# Side-chain substitutions in a minibinder against a Dps family protein

The target was a bacterial DNA-binding ferritin-like protein (Dps family).

Target sequence: MFVSRMIAEKRRYWKYKARTRQLPANYHTAIDALEWYLMYFGPGKGDELMAMLEDLADLFDESAASGTPIRAIVGEDPVEFAEAFRRNYPVGQWIIRERERLTQAIDRVAGNEP

Starting binder sequence: MDLREFTDENLIDLAEFLRVDPNGAIYVILLSMDDEDAEAFDRRVQGFPTNEAFGDSLREEIRQELERIRRAQ

Predicted starting complex, target first:
Amino acid sequence: MFVSRMIAEKRRYWKYKARTRQLPANYHTAIDALEWYLMYFGPGKGDELMAMLEDLADLFDESAASGTPIRAIVGEDPVEFAEAFRRNYPVGQWIIRERERLTQAIDRVAGNEP
Amino acid sequence: MDLREFTDENLIDLAEFLRVDPNGAIYVILLSMDDEDAEAFDRRVQGFPTNEAFGDSLREEIRQELERIRRAQ
């Protein structure tokens, strides 16, 4: 049921956001930027996306507790860090469907060629 | 997405979520849908210049549904 699922997903998302707000300010700013990238530029839809974000929060919690500087966590290329992090998780069903949508669109127009 | 399936409280919560974090709200909605509904919802979102603009539009739909409920009482 959609509404029941949305309530549960909102609760999980807000619990994650509450957790990241407890980080020191510089760590909180960094994880927010990573989250935005992973949700906006990654193929992020699927059951595994919240697990990915929760794992990212685990890493930042541990790093903040041990005093690991943010540059040591993400390295000199934060985009490569985010991409390497995301590669540990399966692509969501949404991206599979977008790939099929592209294939079908091309097949349709190519099927009309002489 | 059928707003008539929501309670008053859930509509108020959704409207506030859309106001504070429109990107997060859209994402949570998509996560909660099956693939066909998510595709249709995403096409609605893509009809707006920004996620904020979509969020404003959906919040107006929510306001109208809350008013409909109030009148039916």

All structures and binding outcomes described here were computed rather than measured.

## Ile29 to Tyr, Asp35 to Tyr

Tyrosine replaced both binder Ile29, which lay against target Phe2, and binder Asp35, which formed a salt bridge with target Lys45 and touched Arg97. The mutant underperformed its parent, the starting design, in silico. It could not be placed reliably on the target. Loss of the charge pair may have contributed, as may the added bulk.

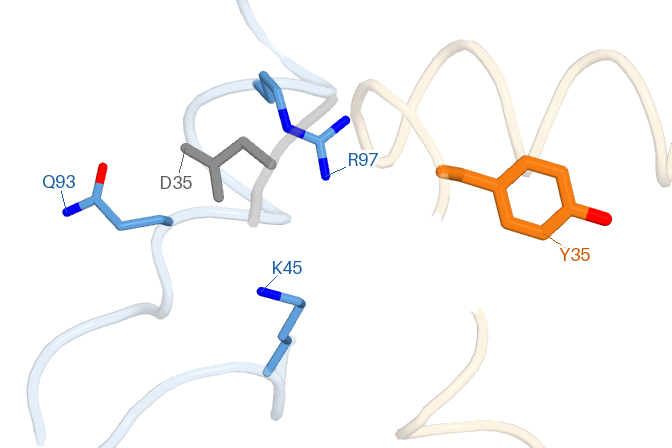
Asp35 to Tyr overlaid on the parent's pose, with the old side chain gray, the new one orange, and target Lys45, Gln93 and Arg97 blue. Throughout, dashed lines are the polar contacts of just the one model drawn; the description keeps to bonds found in a majority of the models.

## Phe17 to Trp, Leu30 to Trp

Binder Phe17 rested against target Lys10, Tyr13 and Trp14, while binder Leu30 grazed target Lys45. Changing both to tryptophan left predicted binding about the same, and the parent was retained. Trp17 kept the same partners and Trp30 leaned more fully on Lys45, suggesting that larger rings fitted without adding much.

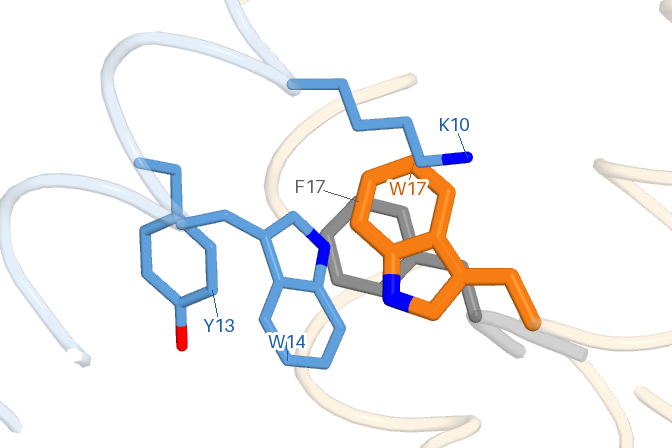
Phe17 to Trp beside target Lys10, Tyr13 and Trp14.

## Asp13 to Asn, Val28 to Met

Binder Asp13, salt-bridged to target Lys10, became asparagine, and binder Val28, nestled among target Glu9, Lys10 and Tyr13, became methionine. The modelled interface deteriorated. No dependable binding geometry emerged, and either the neutralized charge or crowding at position 28 could have been responsible.

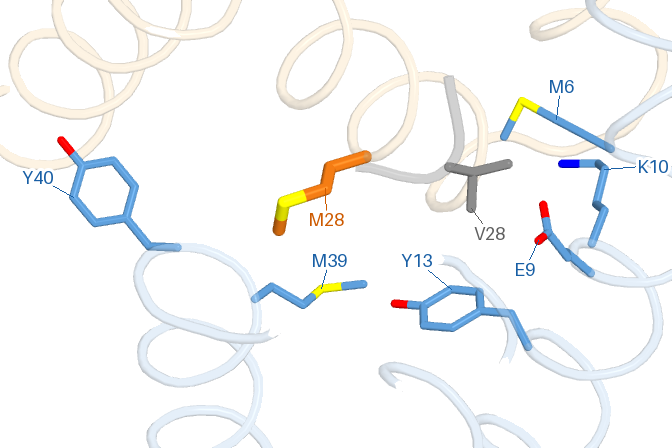
Val28 to Met with target Met6, Glu9, Lys10, Tyr13, Met39 and Tyr40.

## Phe17 to Met, Ile29 to Ser

Methionine replaced the binder ring facing target Lys10, Tyr13 and Trp14, and serine replaced the isoleucine beside target Phe2. The result was a predicted loss. The binder's placement became uncertain, plausibly because both substitutions removed nonpolar surface.

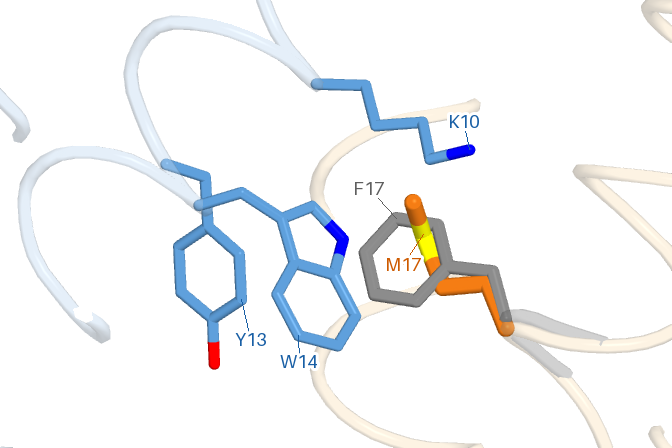
Phe17 to Met overlaid on the parent's pose, near target Lys10, Tyr13 and Trp14.

## Asn23 to Met, Asp42 to Trp

Binder Asn23 only brushed target Trp36, and binder Asp42 had no consistent partner. With methionine and tryptophan in their places, the modelled interface improved, and this mutant became the parent. Met23 reached target Trp36, Met39 and Tyr40, while Trp42 covered target Gly42 and Pro43. Burying this largely nonpolar patch probably helped, although neither substitution was tested alone.

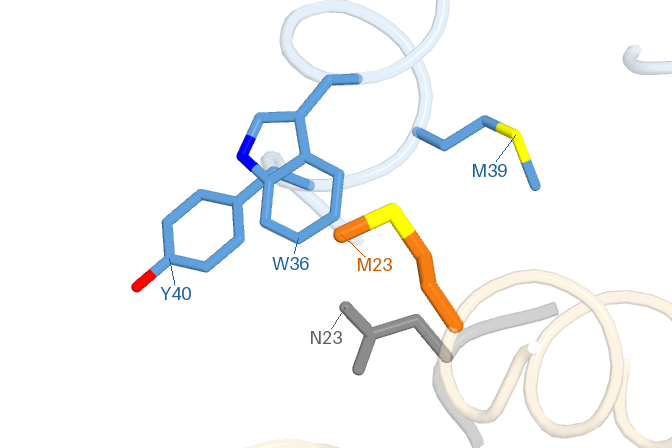
Asn23 to Met beside target Trp36, Met39 and Tyr40.

## Ala40 to Pro

Proline replaced Ala40, a residue in the binder's third helix that made no lasting target contact. Predicted binding was essentially unchanged, and alanine was kept. Pro40 also stayed clear of the target, and proline's tendency to disrupt helices carried no evident cost.

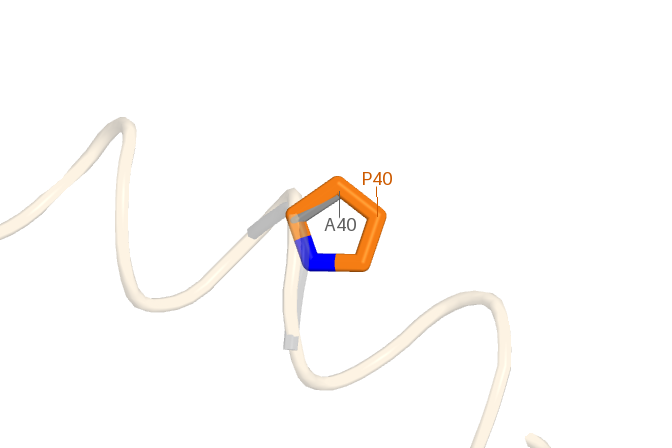
Ala40 to Pro, with no target residue near enough to be drawn.

## Leu14 to Tyr, Val28 to Glu

Binder Leu14, in light contact with target Met6, became tyrosine, and binder Val28, seated against target Met6, Glu9, Lys10 and Tyr13, became glutamate. This mutant was expected to be a much weaker binder. Its position on the target was unresolved, but burying a carboxylate near Glu9 was a plausible cause.

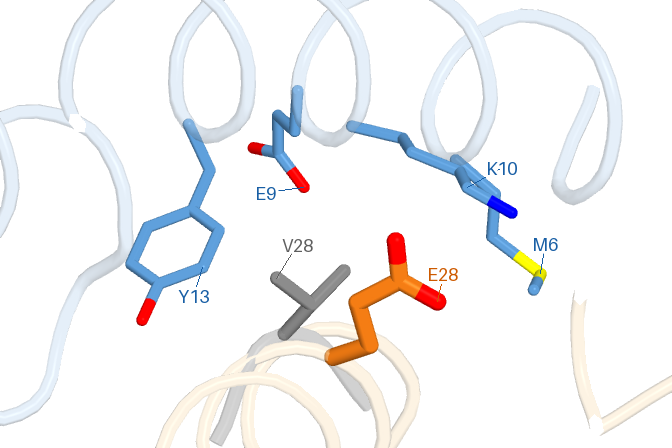
Val28 to Glu among target Met6, Glu9, Lys10 and Tyr13.

## Phe17 to Leu, Tyr27 to Val

Smaller aliphatic residues replaced two binder aromatics. Phe17 had contacted target Lys10, Tyr13 and Trp14, while Tyr27 had touched target Met39 and Leu49 and hydrogen-bonded to the Met39 backbone. A large predicted loss followed. The complex could not be modelled with confidence, perhaps because the shorter side chains left both sites underfilled.

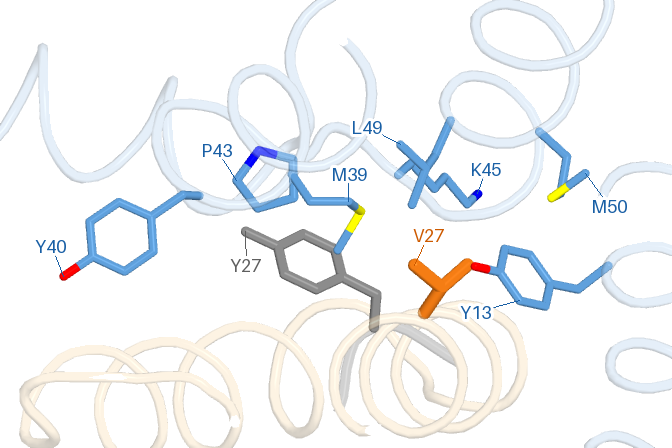
Tyr27 to Val with nearby target residues, including Tyr13, Met39 and Leu49.

## Tyr27 to Ile, Ser32 to Ala

In the binder's second helix, isoleucine replaced Tyr27 beside target Met39 and Leu49. Alanine replaced Ser32, which touched target Phe2, Arg5 and Met6 and hydrogen-bonded to the Met6 backbone. The mutant outperformed the parent in silico, and both substitutions were carried forward.

Ile27 kept the tyrosine's neighbours and added target Tyr13 and Glu35, while Ala32 kept those of the serine. Both hydrogen bonds disappeared, suggesting that nonpolar fit mattered more here, though the separate contributions were unknown.

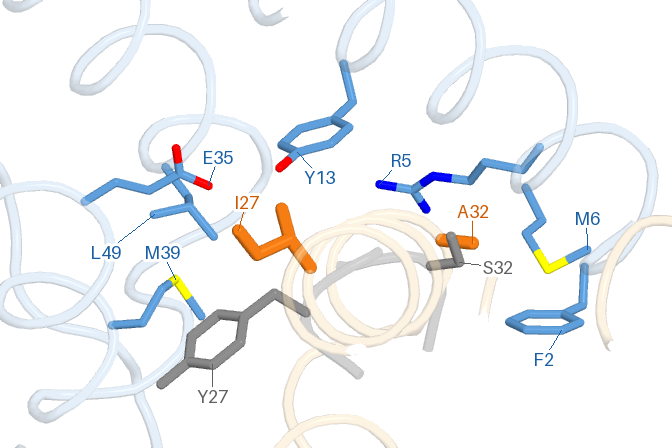
Tyr27 to Ile and Ser32 to Ala with target Phe2, Arg5, Met6, Tyr13, Glu35, Met39 and Leu49.

## Asp13 to Gly, Ala38 to Met

Binder Asp13, by now only skimming target Lys10, became glycine, and binder Ala38, against target Pro43, became methionine. The mutant was expected to bind more weakly. Gly13 made no persistent contact, and Met38 still met Pro43. The contacts explained little, although glycine may have destabilized the binder's first helix.

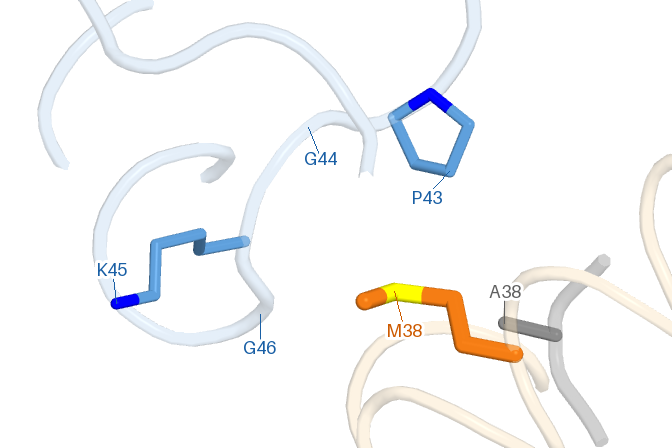
Ala38 to Met beside target Pro43, Gly44, Lys45 and Gly46.

## Met1 to Glu, Gln46 to Tyr

Glutamate replaced binder Met1, which lay on target Phe2, and tyrosine replaced binder Gln46, at the edge of target Tyr40. The modelled interface deteriorated sharply. No reliable arrangement was found; a charge may have suited the Phe2 ring poorly, though Tyr46 could also have interfered.

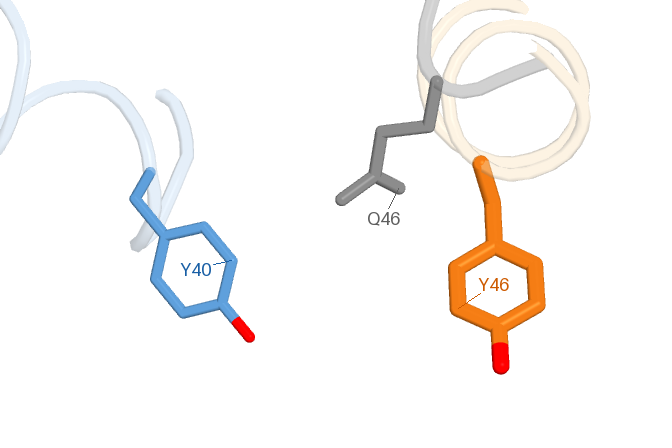
Gln46 to Tyr overlaid on the parent's pose, near target Tyr40.

## Ala32 to Ile, Asn51 to Val

Binder Ala32 sat against target Phe2, Arg5 and Met6, and binder Asn51 lightly touched target Trp36. With isoleucine and valine there, the mutant underperformed by a wide margin in silico. Ile32 additionally reached target Glu9 and Val51 settled on Trp36, but binder Met1 left target Phe2 and binder Asp21 lost its hydrogen bond to target Tyr13. Bulk at position 32 may have wedged the surfaces apart.

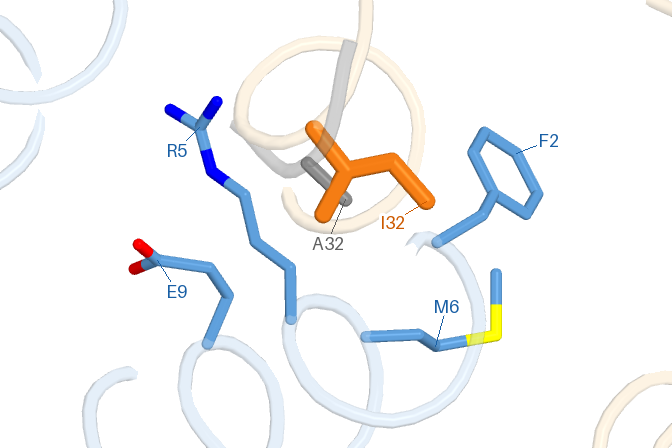
Ala32 to Ile among target Phe2, Arg5, Met6 and Glu9.

## Leu31 to Ala

Binder Leu31 contacted target Glu9 and Met50, and its backbone hydrogen-bonded to target Arg5. Shortening it to alanine produced a large predicted gain and a new parent. Ala31 retained only Glu9, while binder Ile27 now reached target Leu53. The smaller side chain probably let the second helix seat more closely.

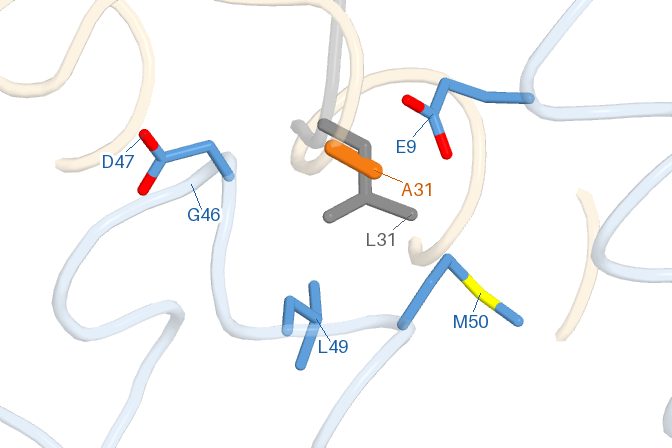
Leu31 to Ala with nearby target residues, including Glu9, Leu49 and Met50.

## Asn10 to Glu, Trp42 to Leu

Binder Asn10, marginally touching target Val3 and Ile7, became glutamate, and binder Trp42, covering target Met39, Gly42 and Pro43, became leucine. The mutant roughly matched the parent in silico and was not adopted. Glu10 met Val3, Leu42 shifted to target Tyr40, and binder Ile26 engaged Met39. This repacking may have offset the contacts lost at Pro43.

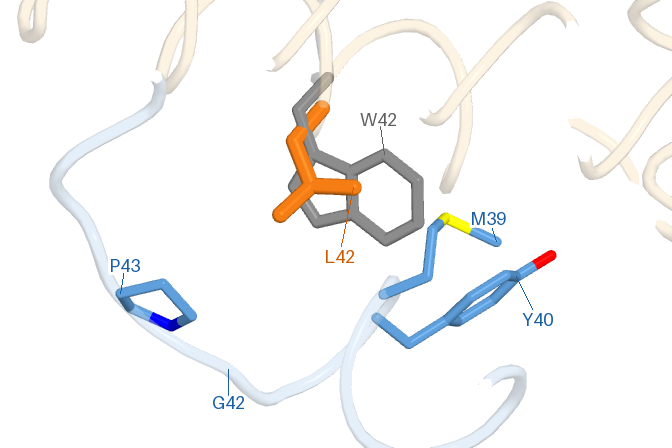
Trp42 to Leu beside target Met39, Tyr40, Gly42 and Pro43.

## Ile27 to Lys, Gln46 to Arg

Lysine replaced binder Ile27, surrounded by target Tyr13, Glu35, Met39, Leu49 and Leu53, and arginine replaced binder Gln46, which lacked a regular partner. The predicted loss was large. Lys27 lost Tyr13, while Arg46 reached target Trp94. Placing a charge in a mostly hydrophobic pocket was the likelier cause.

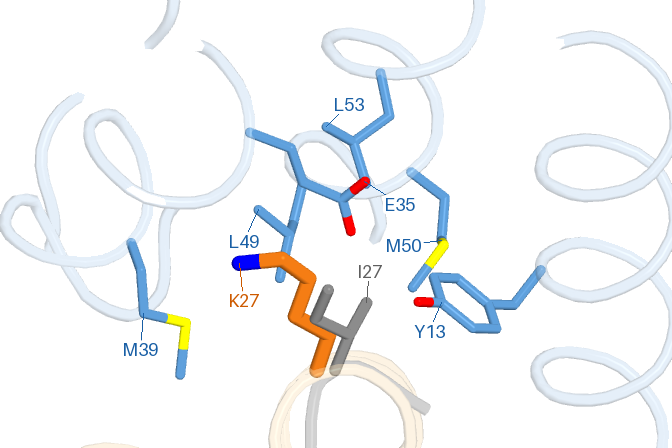
Ile27 to Lys among target Tyr13, Glu35, Met39, Leu49, Met50 and Leu53.

## Ile29 to Tyr, Ala38 to Gly

Binder Ile29, loosely touching target Phe2 and Met6, became tyrosine, and binder Ala38, next to target Pro43, became glycine. The modelled interface deteriorated. Tyr29 engaged Phe2 and Met6, but binder Phe6 lost Met6 and Gly38 lost Pro43. The tyrosine may have displaced existing packing, and glycine may have loosened the third helix.

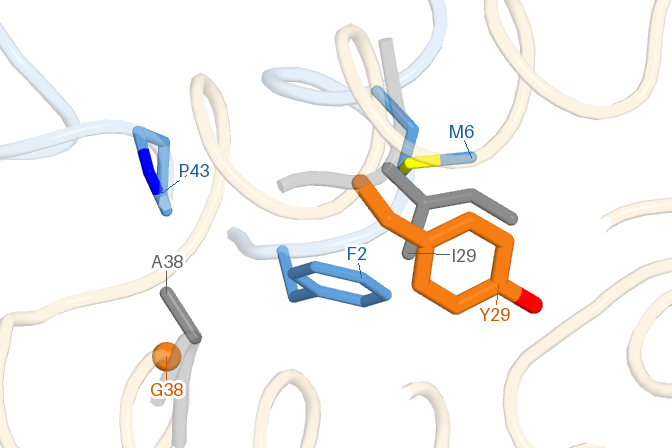
Ile29 to Tyr and Ala38 to Gly with target Phe2, Met6 and Pro43.

## Ala32 to Arg, Ala38 to Ser

Arginine replaced the binder alanine facing target Phe2, Arg5 and Met6, and serine replaced the one facing target Pro43. A far weaker binder was predicted. Its bound geometry was uncertain, but Arg32 would plausibly have crowded the site and repelled Arg5.

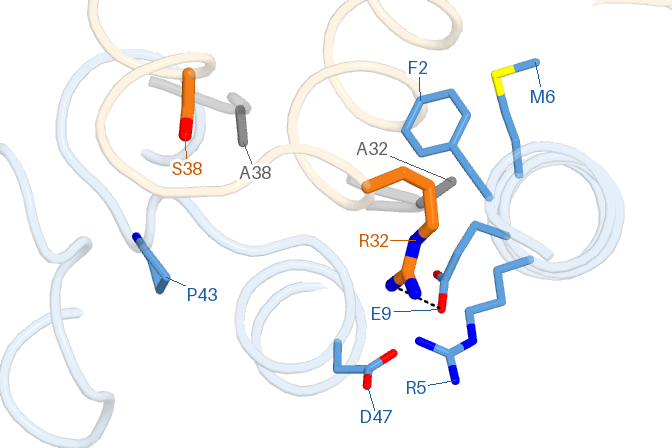
Ala32 to Arg and Ala38 to Ser with target residues including Phe2, Arg5, Met6 and Pro43.

## Phe17 to Glu, Gly24 to Leu

Binder Phe17, spanning target Lys10, Tyr13 and Trp14, became glutamate, and binder Gly24, just within reach of Tyr13, became leucine. The mutant greatly underperformed in silico. Glu17 formed a salt bridge with Lys10 but left the aromatic rings, and Leu24 pressed against Tyr13, which lost its hydrogen bond to binder Asp21. The ion pair apparently could not compensate for lost ring packing or possible crowding by Leu24.

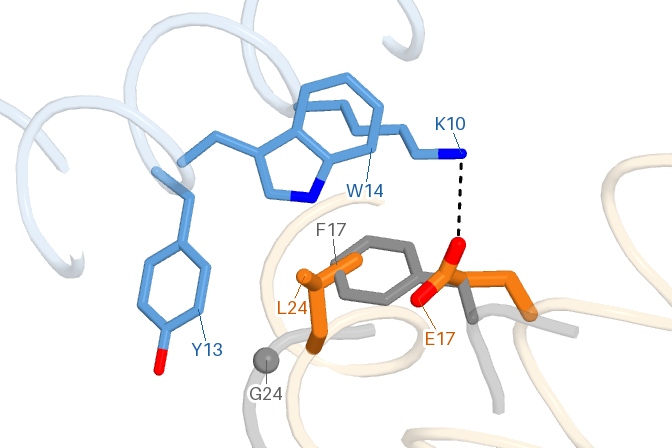
Phe17 to Glu and Gly24 to Leu beside target Lys10, Tyr13 and Trp14.

## The resulting design

The best design was the Leu31 to Ala mutant, which also carried Asn23 to Met, Tyr27 to Ile, Ser32 to Ala and Asp42 to Trp. Its interface was modelled with confidence, and it was expected to be a far stronger binder than the starting design.

Final binder sequence: MDLREFTDENLIDLAEFLRVDPMGAIIVILAAMDDEDAEAFWRRVQGFPTNEAFGDSLREEIRQELERIRRAQ

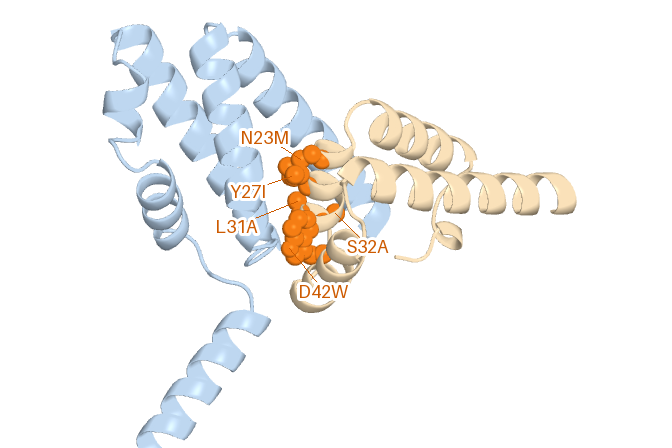
The whole final complex, with the target pale blue, the binder pale orange and side chains differing from the start as orange spheres.

## What the predictions favored

The predictions favored nonpolar side chains sized to their sites. On the binder's second helix, these were methionine at 23 against target Trp36 and Met39, isoleucine at 27 reaching target Leu49 and Leu53, valine at 28, and small residues at 31 and 32. Only alanine at 31 showed its benefit in isolation.

Around this core, the preferred binder had an aromatic ring at 17 for target Tyr13 and Trp14, Met1 and Phe6 over target Phe2, and alanine at 38 with a hydrophobic residue at 42 near target Pro43. Binder Asp21 and Asp35 supplied polar links to target Tyr13 and Lys45, respectively.

Judging from paired substitutions, the features to avoid were charge at binder positions 1, 17, 27 and 28, bulk at 32, and glycine at the helical positions 13 and 38.